Nanobody variants against the bacterial nuclear protein SET

The nanobody covered a surface of the bacterial nuclear protein SET made up of short helices, the strand beside them and loops from both ends of the chain. All structures and outcomes here reflect how a computational model saw the interface, and none was measured in a laboratory.

Target sequence: MLVVRDTDSKGRGVFAQKDFAKGEVIEKACVIVIPKKQVKLIVQTVLFNYYFNWHGESGAIALGLTSLFNHSYHPNALYVKNFAKRVIEVIAYQDIDAGEEITVNYNGRVDDVSPVWFDVV

Starting nanobody: DVQLVESGGGLVQAGGSLGLSCAASGTISKISILGWYRQAPGKQREMVATSNFRGNTYYADSAKGRFTISRDNAKNTVYLQMNSLKPEDTAVYYCNYREWDSSGDVTDYWGQGTQVTVSS

The two are predicted to dock like this:
Amino acid sequence: MLVVRDTDSKGRGVFAQKDFAKGEVIEKACVIVIPKKQVKLIVQTVLFNYYFNWHGESGAIALGLTSLFNHSYHPNALYVKNFAKRVIEVIAYQDIDAGEEITVNYNGRVDDVSPVWFDVV
Amino acid sequence: DVQLVESGGGLVQAGGSLGLSCAASGTISKISILGWYRQAPGKQREMVATSNFRGNTYYADSAKGRFTISRDNAKNTVYLQMNSLKPEDTAVYYCNYREWDSSGDVTDYWGQGTQVTVSS
Repeated sequence: MLVVRDTDSKGRGVFAQKDFAKGEVIEKACVIVIPKKQVKLIVQTVLFNYYFNWHGESGAIALGLTSLFNHSYHPNALYVKNFAKRVIEVIAYQDIDAGEEITVNYNGRVDDVSPVWFDVV
Repeated sequence: DVQLVESGGGLVQAGGSLGLSCAASGTISKISILGWYRQAPGKQREMVATSNFRGNTYYADSAKGRFTISRDNAKNTVYLQMNSLKPEDTAVYYCNYREWDSSGDVTDYWGQGTQVTVSS
């Protein structure tokens, strides 16, 4: 119940196709774990832009749409890493209406106002 | 186009600290990485630290625990804070911006570099 759309200012974004209630799991994404010794092979590639930090200095590439959510300093979703099961869950932080863009805070916390390196629109 | 201007280099005693900055101008792509490289005399340019648009960072083993990459979005400036400096950190430090187009073609932009010299 998610759709990817092009946006004028942020490239692609992920939009709700149904209502999500606060606390509802929006997506449960399996990840491909990138072992520590291989991380340096990808950090100069486009994949680094979709990469999540994992434990033990390893990384992860999420399957599905989880890597495509845009940043907001006032997000309506958050993600939770489950290292043992190798999944990332995207969870509604507040009620989300159908048609709304789903956003997360790239700094990892919903209230983190630390700047990101690109302009937030 | 993107232009990069580094500053903050200089001479520092071993064990000291130095902050580098890189002011970026032009249009910054979301699908991009921004990082610091260095080149010592007679050596190849090597990555020191890099970050993606998500704020994830990667540090070379020689920099881990001593160097921190960060950004001031209001000034469109990226920083490298270098602590516990060693003589082997002596090098010209370069800011690098790398972006990808929709075809996957890469473009790199480099600053002119700033000299860091660490004395015993």

Numbering runs sequentially along each chain and follows no antibody scheme. Spelled-out residues belong to the binder, and three-letter names belong to the target unless marked otherwise. Each variant was built on and compared with the reference, the best design up to that point.

1. Serine 29 to glutamine, serine 32 to threonine, tyrosine 58 to leucine and tryptophan 100 to alanine came together. The serines had grazed Trp117 and hydrogen-bonded to Asn49, respectively; the tyrosine had covered Val39, Lys40 and Val43, and the tryptophan Thr45 and Val46. The variant scored far below the starting design. No reliable binding geometry emerged, perhaps because two large aromatic contacts were cut back at once.

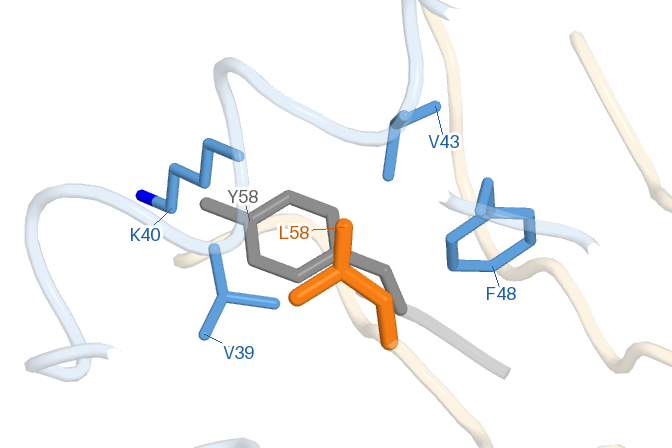
Tyrosine 58 to leucine beside Val39, Lys40, Val43 and Phe48, with the old side chain gray, the new one orange and target residues blue. Throughout, dashed lines are the polar contacts of just the one model drawn; some don't hold up in repeat predictions, and the text doesn't count them.

2. Serine 51 to threonine and arginine 54 to glycine altered CDR2, where the serine had rested on Trp117 and the arginine had reached Phe52, Ser67 and Tyr106. The pair was predicted to be tolerated, leaving the reference in place. Both new residues made only glancing contacts, so the arginine seemed dispensable in this setting.

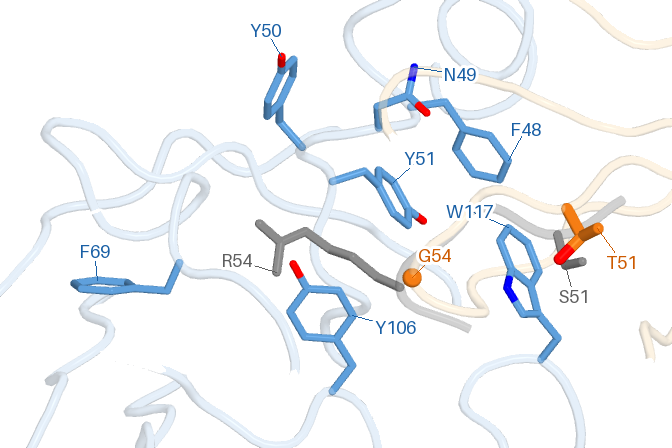
Arginine 54 to glycine and serine 51 to threonine near Phe48, Tyr106 and Trp117.

3. Isoleucine 33 to threonine and asparagine 52 to serine changed two residues lying against Phe48; the asparagine had also hydrogen-bonded to its backbone. The predicted effect was positive, and this became the reference. Both replacements still touched Phe48, and asparagine 56 joined them, although the backbone bond was lost. Smaller side chains may have let the loops settle around the ring.

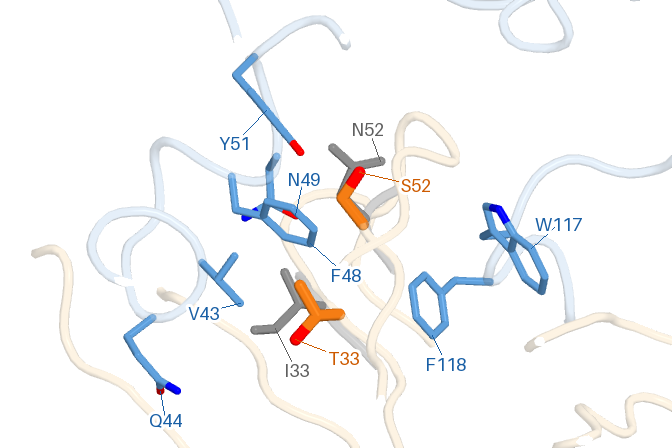
Asparagine 52 to serine and isoleucine 33 to threonine around Phe48 and Asn49.

4. Asparagine 56 to tyrosine was paired with arginine 98 to leucine. The asparagine had touched Phe48 and bonded to the Tyr51 backbone, while the arginine had bonded to Gln44. These substitutions were predicted to diminish binding. The tyrosine spread across Tyr51, Phe52 and Asn53, but the leucine hardly reached Gln44, and the bond from serine 32 to Asn49 disappeared. Lost polar contacts may have outweighed the added packing.

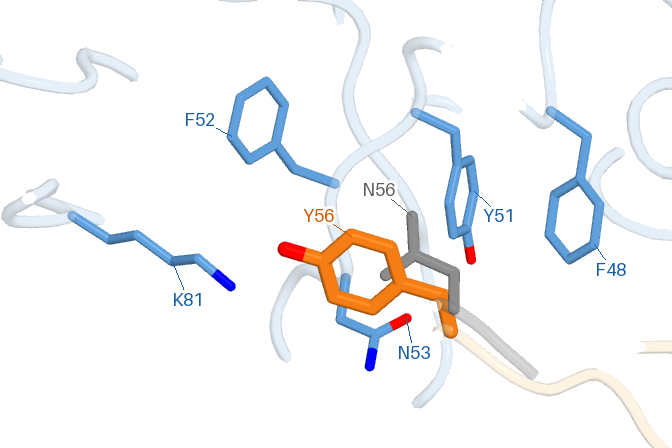
Asparagine 56 to tyrosine beside Tyr51, Phe52 and Asn53.

5. The substitutions were isoleucine 31 to proline, serine 52 to methionine, asparagine 56 to glutamine and threonine 57 to aspartate. The isoleucine had lain against Asn49 and Tyr50, and the other three around Phe48, the threonine only loosely. The set was predicted to be severely damaging. The model could not place the binder with confidence; a proline-constrained CDR1 and crowding at Phe48 were both plausible causes.

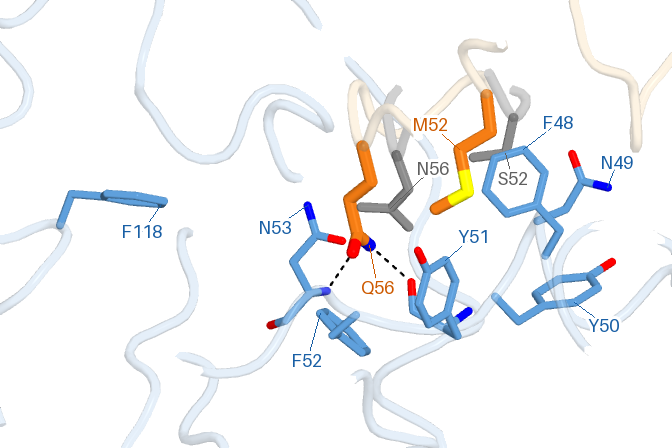
Asparagine 56 to glutamine and serine 52 to methionine near Phe48, Tyr51 and Asn53.

6. Threonine 33 to serine, serine 52 to asparagine, asparagine 56 to tyrosine and tryptophan 100 to aspartate were combined. The first three positions had flanked Phe48, and the tryptophan had covered Thr45 and Val46. This variant scored above the reference and replaced it. Serine 33 bonded through its backbone to Asn49, asparagine 52 regained the Phe48 backbone, the tyrosine spanned Phe48 and Tyr51 through Asn53, and the aspartate bonded to Tyr50. The extra hydrogen bonds and broader packing probably helped, though no substitution was isolated.

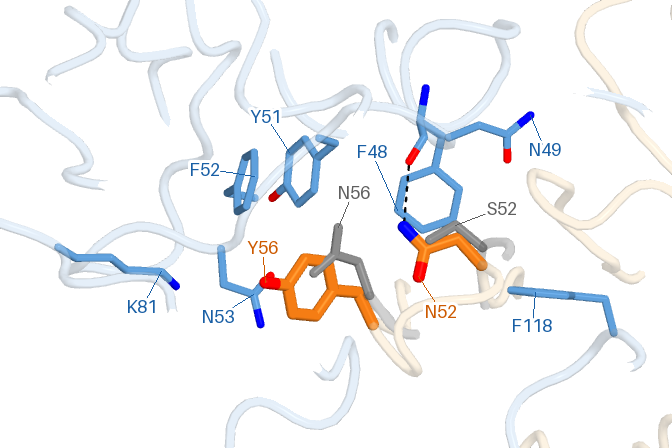
Asparagine 56 to tyrosine and serine 52 to asparagine near Phe48, Tyr51, Phe52 and Asn53.

7. Lysine 30 to serine and phenylalanine 53 to arginine accompanied asparagine 52 to serine and tyrosine 56 to asparagine. The lysine had contacted Ser9 and Phe118; the phenylalanine had sat among Asn49, Tyr106, Trp117 and Phe118; the other two had held Phe48. The predicted effect was negative. The arginine found hydrogen bonds to Asn70 and Tyr106, but these apparently did not repay the lost packing on Trp117 and Phe118 and the lost bond to Phe48.

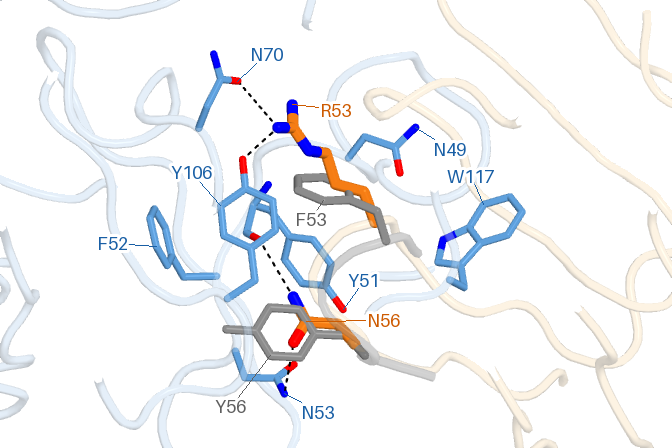
Phenylalanine 53 to arginine and tyrosine 56 to asparagine near Tyr51, Asn53, Asn70 and Tyr106.

8. Isoleucine 31 to threonine and phenylalanine 53 to histidine made two hydrophobic residues more polar. The first had touched Asn49 and Tyr50, the second Asn49, Tyr106, Trp117 and Phe118. The pair was predicted to boost binding and was carried forward. Both kept their partners, while arginine 54 gained a bond to the Tyr51 backbone. Similar shapes with polar atoms may have better suited the surroundings of Asn49.

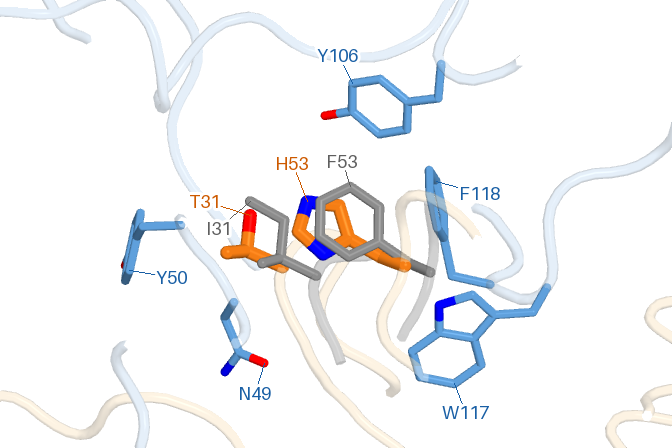
Phenylalanine 53 to histidine and isoleucine 31 to threonine among Asn49, Tyr50, Tyr106, Trp117 and Phe118.

9. Serine 32 to asparagine changed a residue that had brushed Asn49 and Trp117, and tyrosine 56 to aspartate removed the ring spanning Phe48 and Tyr51 through Asn53. The variant scored level with the reference, which was retained. The aspartate kept the Phe48 contact and hydrogen-bonded to Asn53, possibly compensating for its smaller surface.

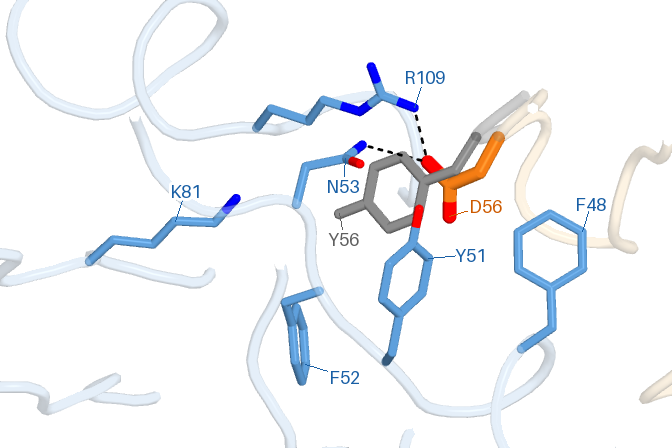
Tyrosine 56 to aspartate near Phe48, Asn53, Lys81 and Arg109.

10. Asparagine 52 to serine and tyrosine 56 to asparagine were tried alone, replacing the bond donor to the Phe48 backbone and the ring over Tyr51 through Asn53. They were predicted to diminish binding sharply. Asparagine 56 bonded to Tyr51 and Asn53, but positions 33, 52 and 54 all lost hydrogen bonds. Since the same pair had been present in variant 3, its cost probably depended on neighboring residues.

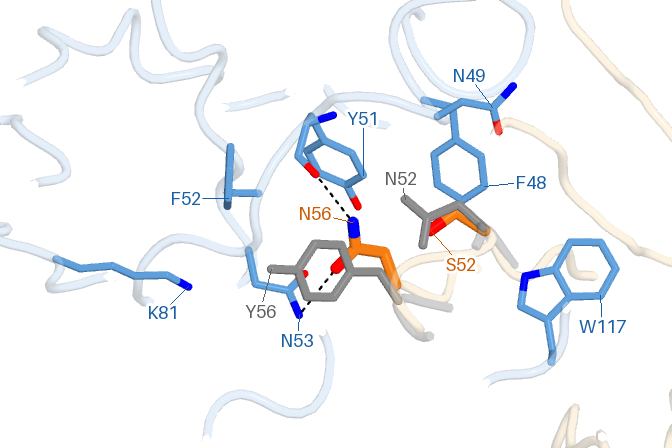
Tyrosine 56 to asparagine and asparagine 52 to serine beside Phe48, Tyr51 and Asn53.

11. Threonine 27 to glutamate and asparagine 52 to methionine affected residues that had touched Lys10 and bonded to Phe48, respectively. The predicted effect was strongly negative. The glutamate found no stable partner, despite its opposite charge to Lys10. The methionine lay against Phe48 and Tyr51 but could not supply the hydrogen bond, and its bulk may have disturbed serine 33, which let go of Asn49.

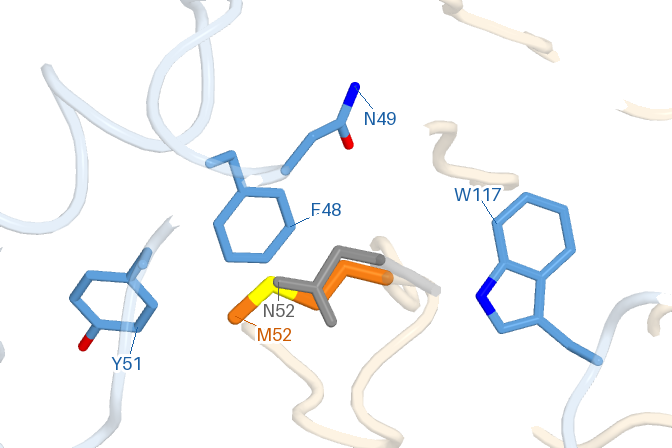
Asparagine 52 to methionine among Phe48, Asn49, Tyr51 and Trp117.

12. Histidine 53 to arginine, in the pocket of Asn49, Tyr106, Trp117 and Phe118, came with threonine 107 to serine, which had no lasting contact. Both together were predicted to be tolerated, without displacing the reference. The arginine gave up Trp117 and Phe118 but bonded to Asn49, Ser67 and Tyr106, seemingly an even exchange. The serine just grazed Val46.

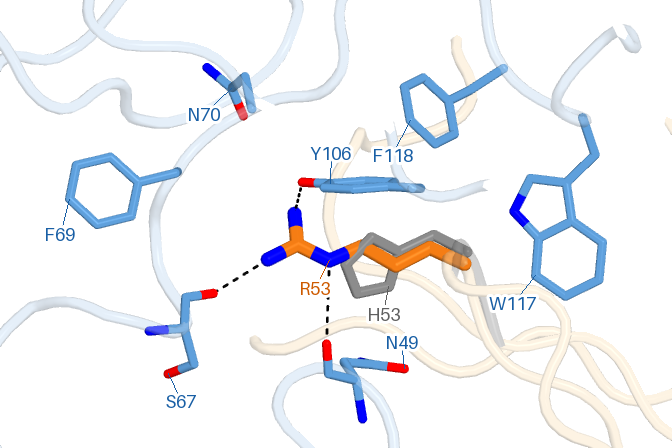
Histidine 53 to arginine near Asn49, Ser67, Tyr106 and Trp117.

13. Isoleucine 28 to valine, serine 32 to alanine, serine 33 to lysine and threonine 107 to valine were made together. The first two positions had touched Trp117, position 32 only lightly; serine 33 had engaged Phe48 and Asn49, and threonine 107 nothing consistently. The variant scored far below the reference. The lysine reached the Thr45 backbone, but the Asn49 bond went and threonine 31 left Asn49 and Tyr50, suggesting that the long side chain had shifted CDR1.

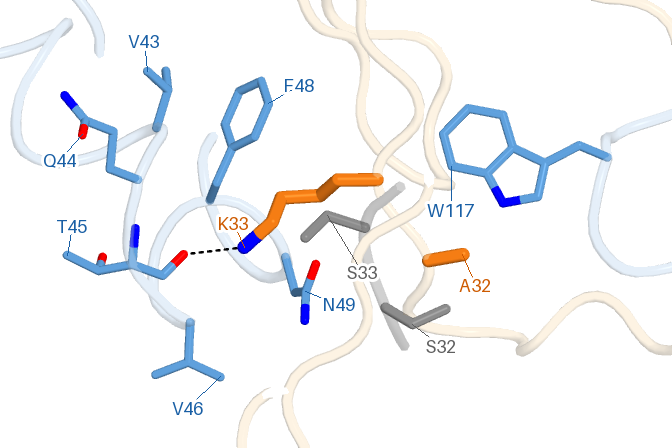
Serine 33 to lysine and serine 32 to alanine near Thr45, Phe48, Asn49 and Trp117.

14. Histidine 53 to arginine, in the aromatic pocket, joined arginine 98 to leucine, aspartate 100 to tryptophan and glycine 104 to aspartate. Arginine 98 had engaged Gln44 through Val46 and Asn49, aspartate 100 had bonded to Tyr50, and the glycine had been free. The combination was predicted to be highly damaging. Arginine 53 was well connected and the tryptophan covered Thr45, Val46 and Asn49, but the leucine scarcely touched the target and aspartate 104 stayed unpaired. Given variant 12, the lost CDR3 hydrogen bonds were the likelier cause.

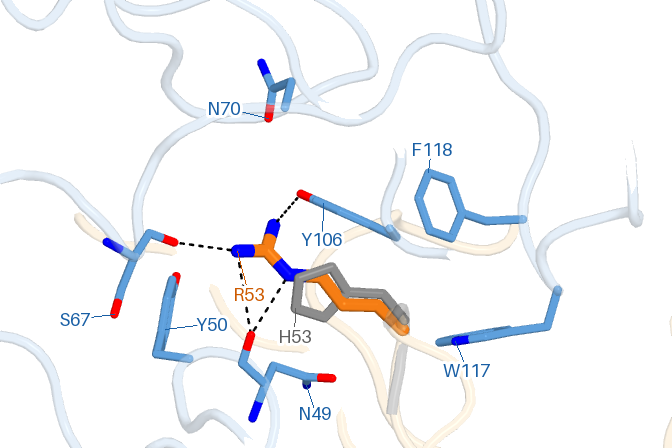
Histidine 53 to arginine among Asn49, Ser67, Tyr106, Trp117 and Phe118.

15. This variant carried leucine 34 to glycine, asparagine 52 to arginine, tyrosine 56 to leucine and tyrosine 97 to histidine. Leucine 34 had rested on Trp117, which tyrosine 97 had brushed, and the other two had contacted Phe48. Binding was predicted to diminish greatly. The complex had no dependable arrangement; an oversized residue at 52 or a glycine loosening the fold could have been responsible.

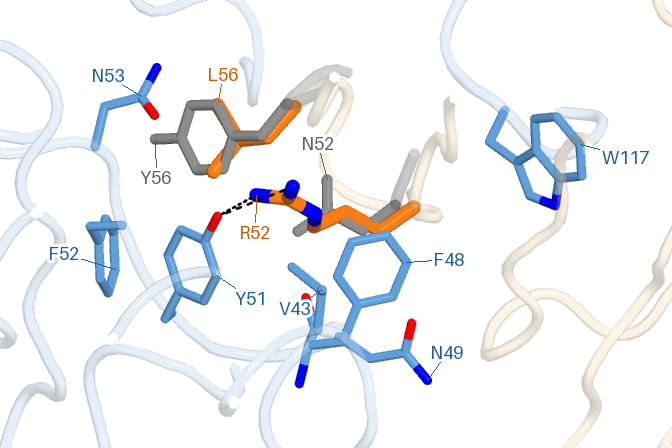
Asparagine 52 to arginine and tyrosine 56 to leucine near Phe48, Tyr51 and Trp117.

16. Lysine 30 to glutamine and asparagine 52 to methionine replaced residues that had bonded to Ser9 and Lys10, and to Phe48, respectively. The result scored far below the reference. The glutamine touched Lys10 and Phe118 without hydrogen bonds. The methionine reached Val43, Phe48, Tyr51 and Trp117, yet serine 33 again lost Asn49, suggesting that wider packing was a poor substitute for these bonds.

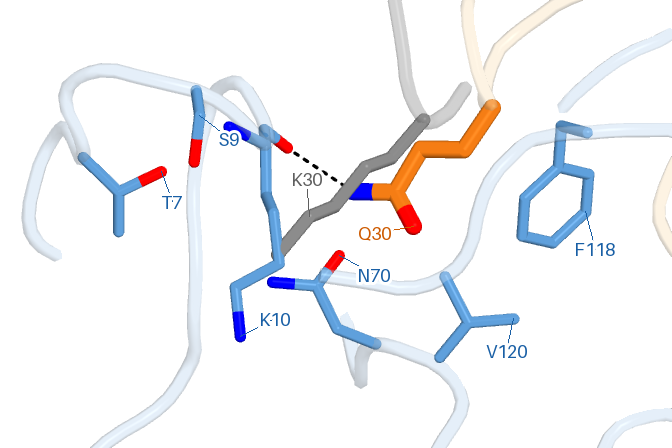
Lysine 30 to glutamine beside Ser9, Lys10 and Phe118.

17. Serine 32 to glycine and tyrosine 56 to leucine removed light contacts with Asn49 and Trp117 and the ring over Phe48 and Tyr51 through Asn53. The predicted effect was negative. The leucine kept all those partners except Phe52, but threonine 31 and serine 33 lost their packing, perhaps because glycine made CDR1 more flexible.

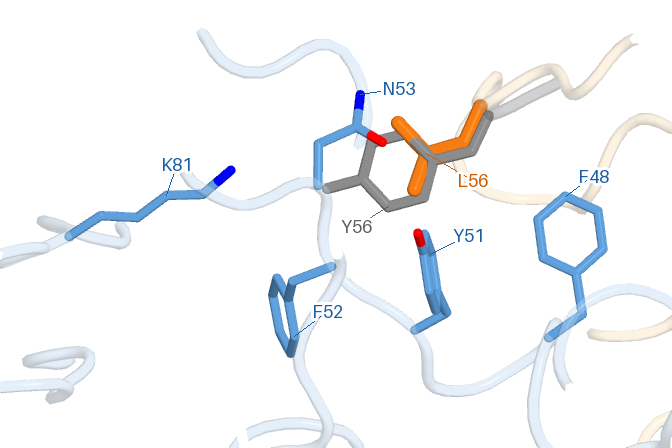
Tyrosine 56 to leucine beside Phe48, Tyr51, Phe52 and Asn53.

18. Arginine 54 to asparagine was combined with tyrosine 58 to serine. The arginine had bonded to the Tyr51 and Ser67 backbones, and the tyrosine had covered Val39, Lys40 and Val43. The pair was predicted to be very damaging, and no trustworthy placement was found. Because variant 2 had tolerated losing the arginine, the tyrosine was the stronger suspect.

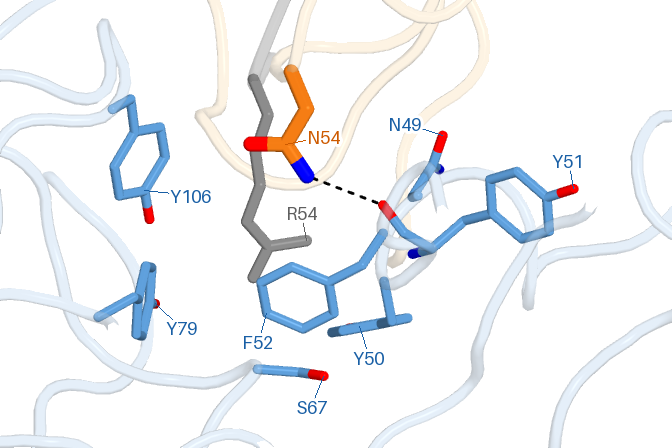
Arginine 54 to asparagine near Tyr51, Phe52, Ser67 and Tyr106.

Variant 8 was the best overall, with a confidently modelled interface, and scored far above the start. It differed by isoleucine 31 to threonine, isoleucine 33 to serine, phenylalanine 53 to histidine, asparagine 56 to tyrosine and tryptophan 100 to aspartate.

Final nanobody: DVQLVESGGGLVQAGGSLGLSCAASGTISKTSSLGWYRQAPGKQREMVATSNHRGYTYYADSAKGRFTISRDNAKNTVYLQMNSLKPEDTAVYYCNYREDDSSGDVTDYWGQGTQVTVSS

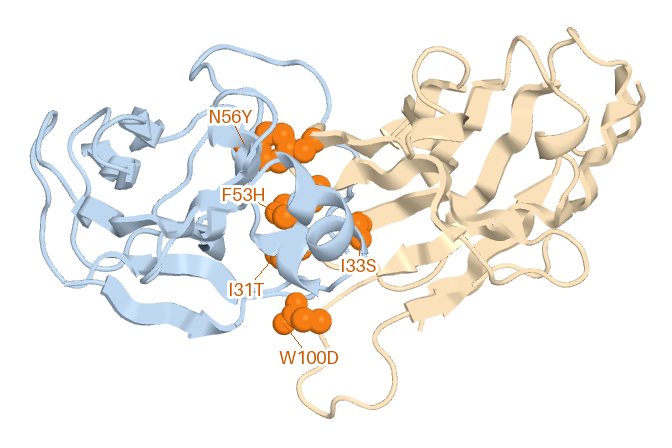
The final complex, with the target pale blue, the binder pale orange and side chains that differ from the start as orange spheres.

The predictions favored a binder centered on Phe48 through Tyr51, combining hydrogen bonds with compact side chains: the binder's Thr31, Ser33 and Asn52. Around that center they favored the binder's His53 in the pocket of Tyr106, Trp117 and Phe118, although arginine could serve. Its Tyr56 covered Tyr51 through Asn53, with aspartate a tolerated alternative, and its Tyr58 supplied a large ring over Val39, Lys40 and Val43. At the edges, the preferred binder residues were Lys30 toward Ser9 and Phe118, Arg98 toward Gln44 and Asp100 toward Tyr50.

The predictions disfavored long side chains at binder positions 33 and 52, smaller residues at 58, leucine at 98, and proline or glycine at positions 31, 32 and 34 as tested. Each of these came with other substitutions, so the individual preferences remained inferences.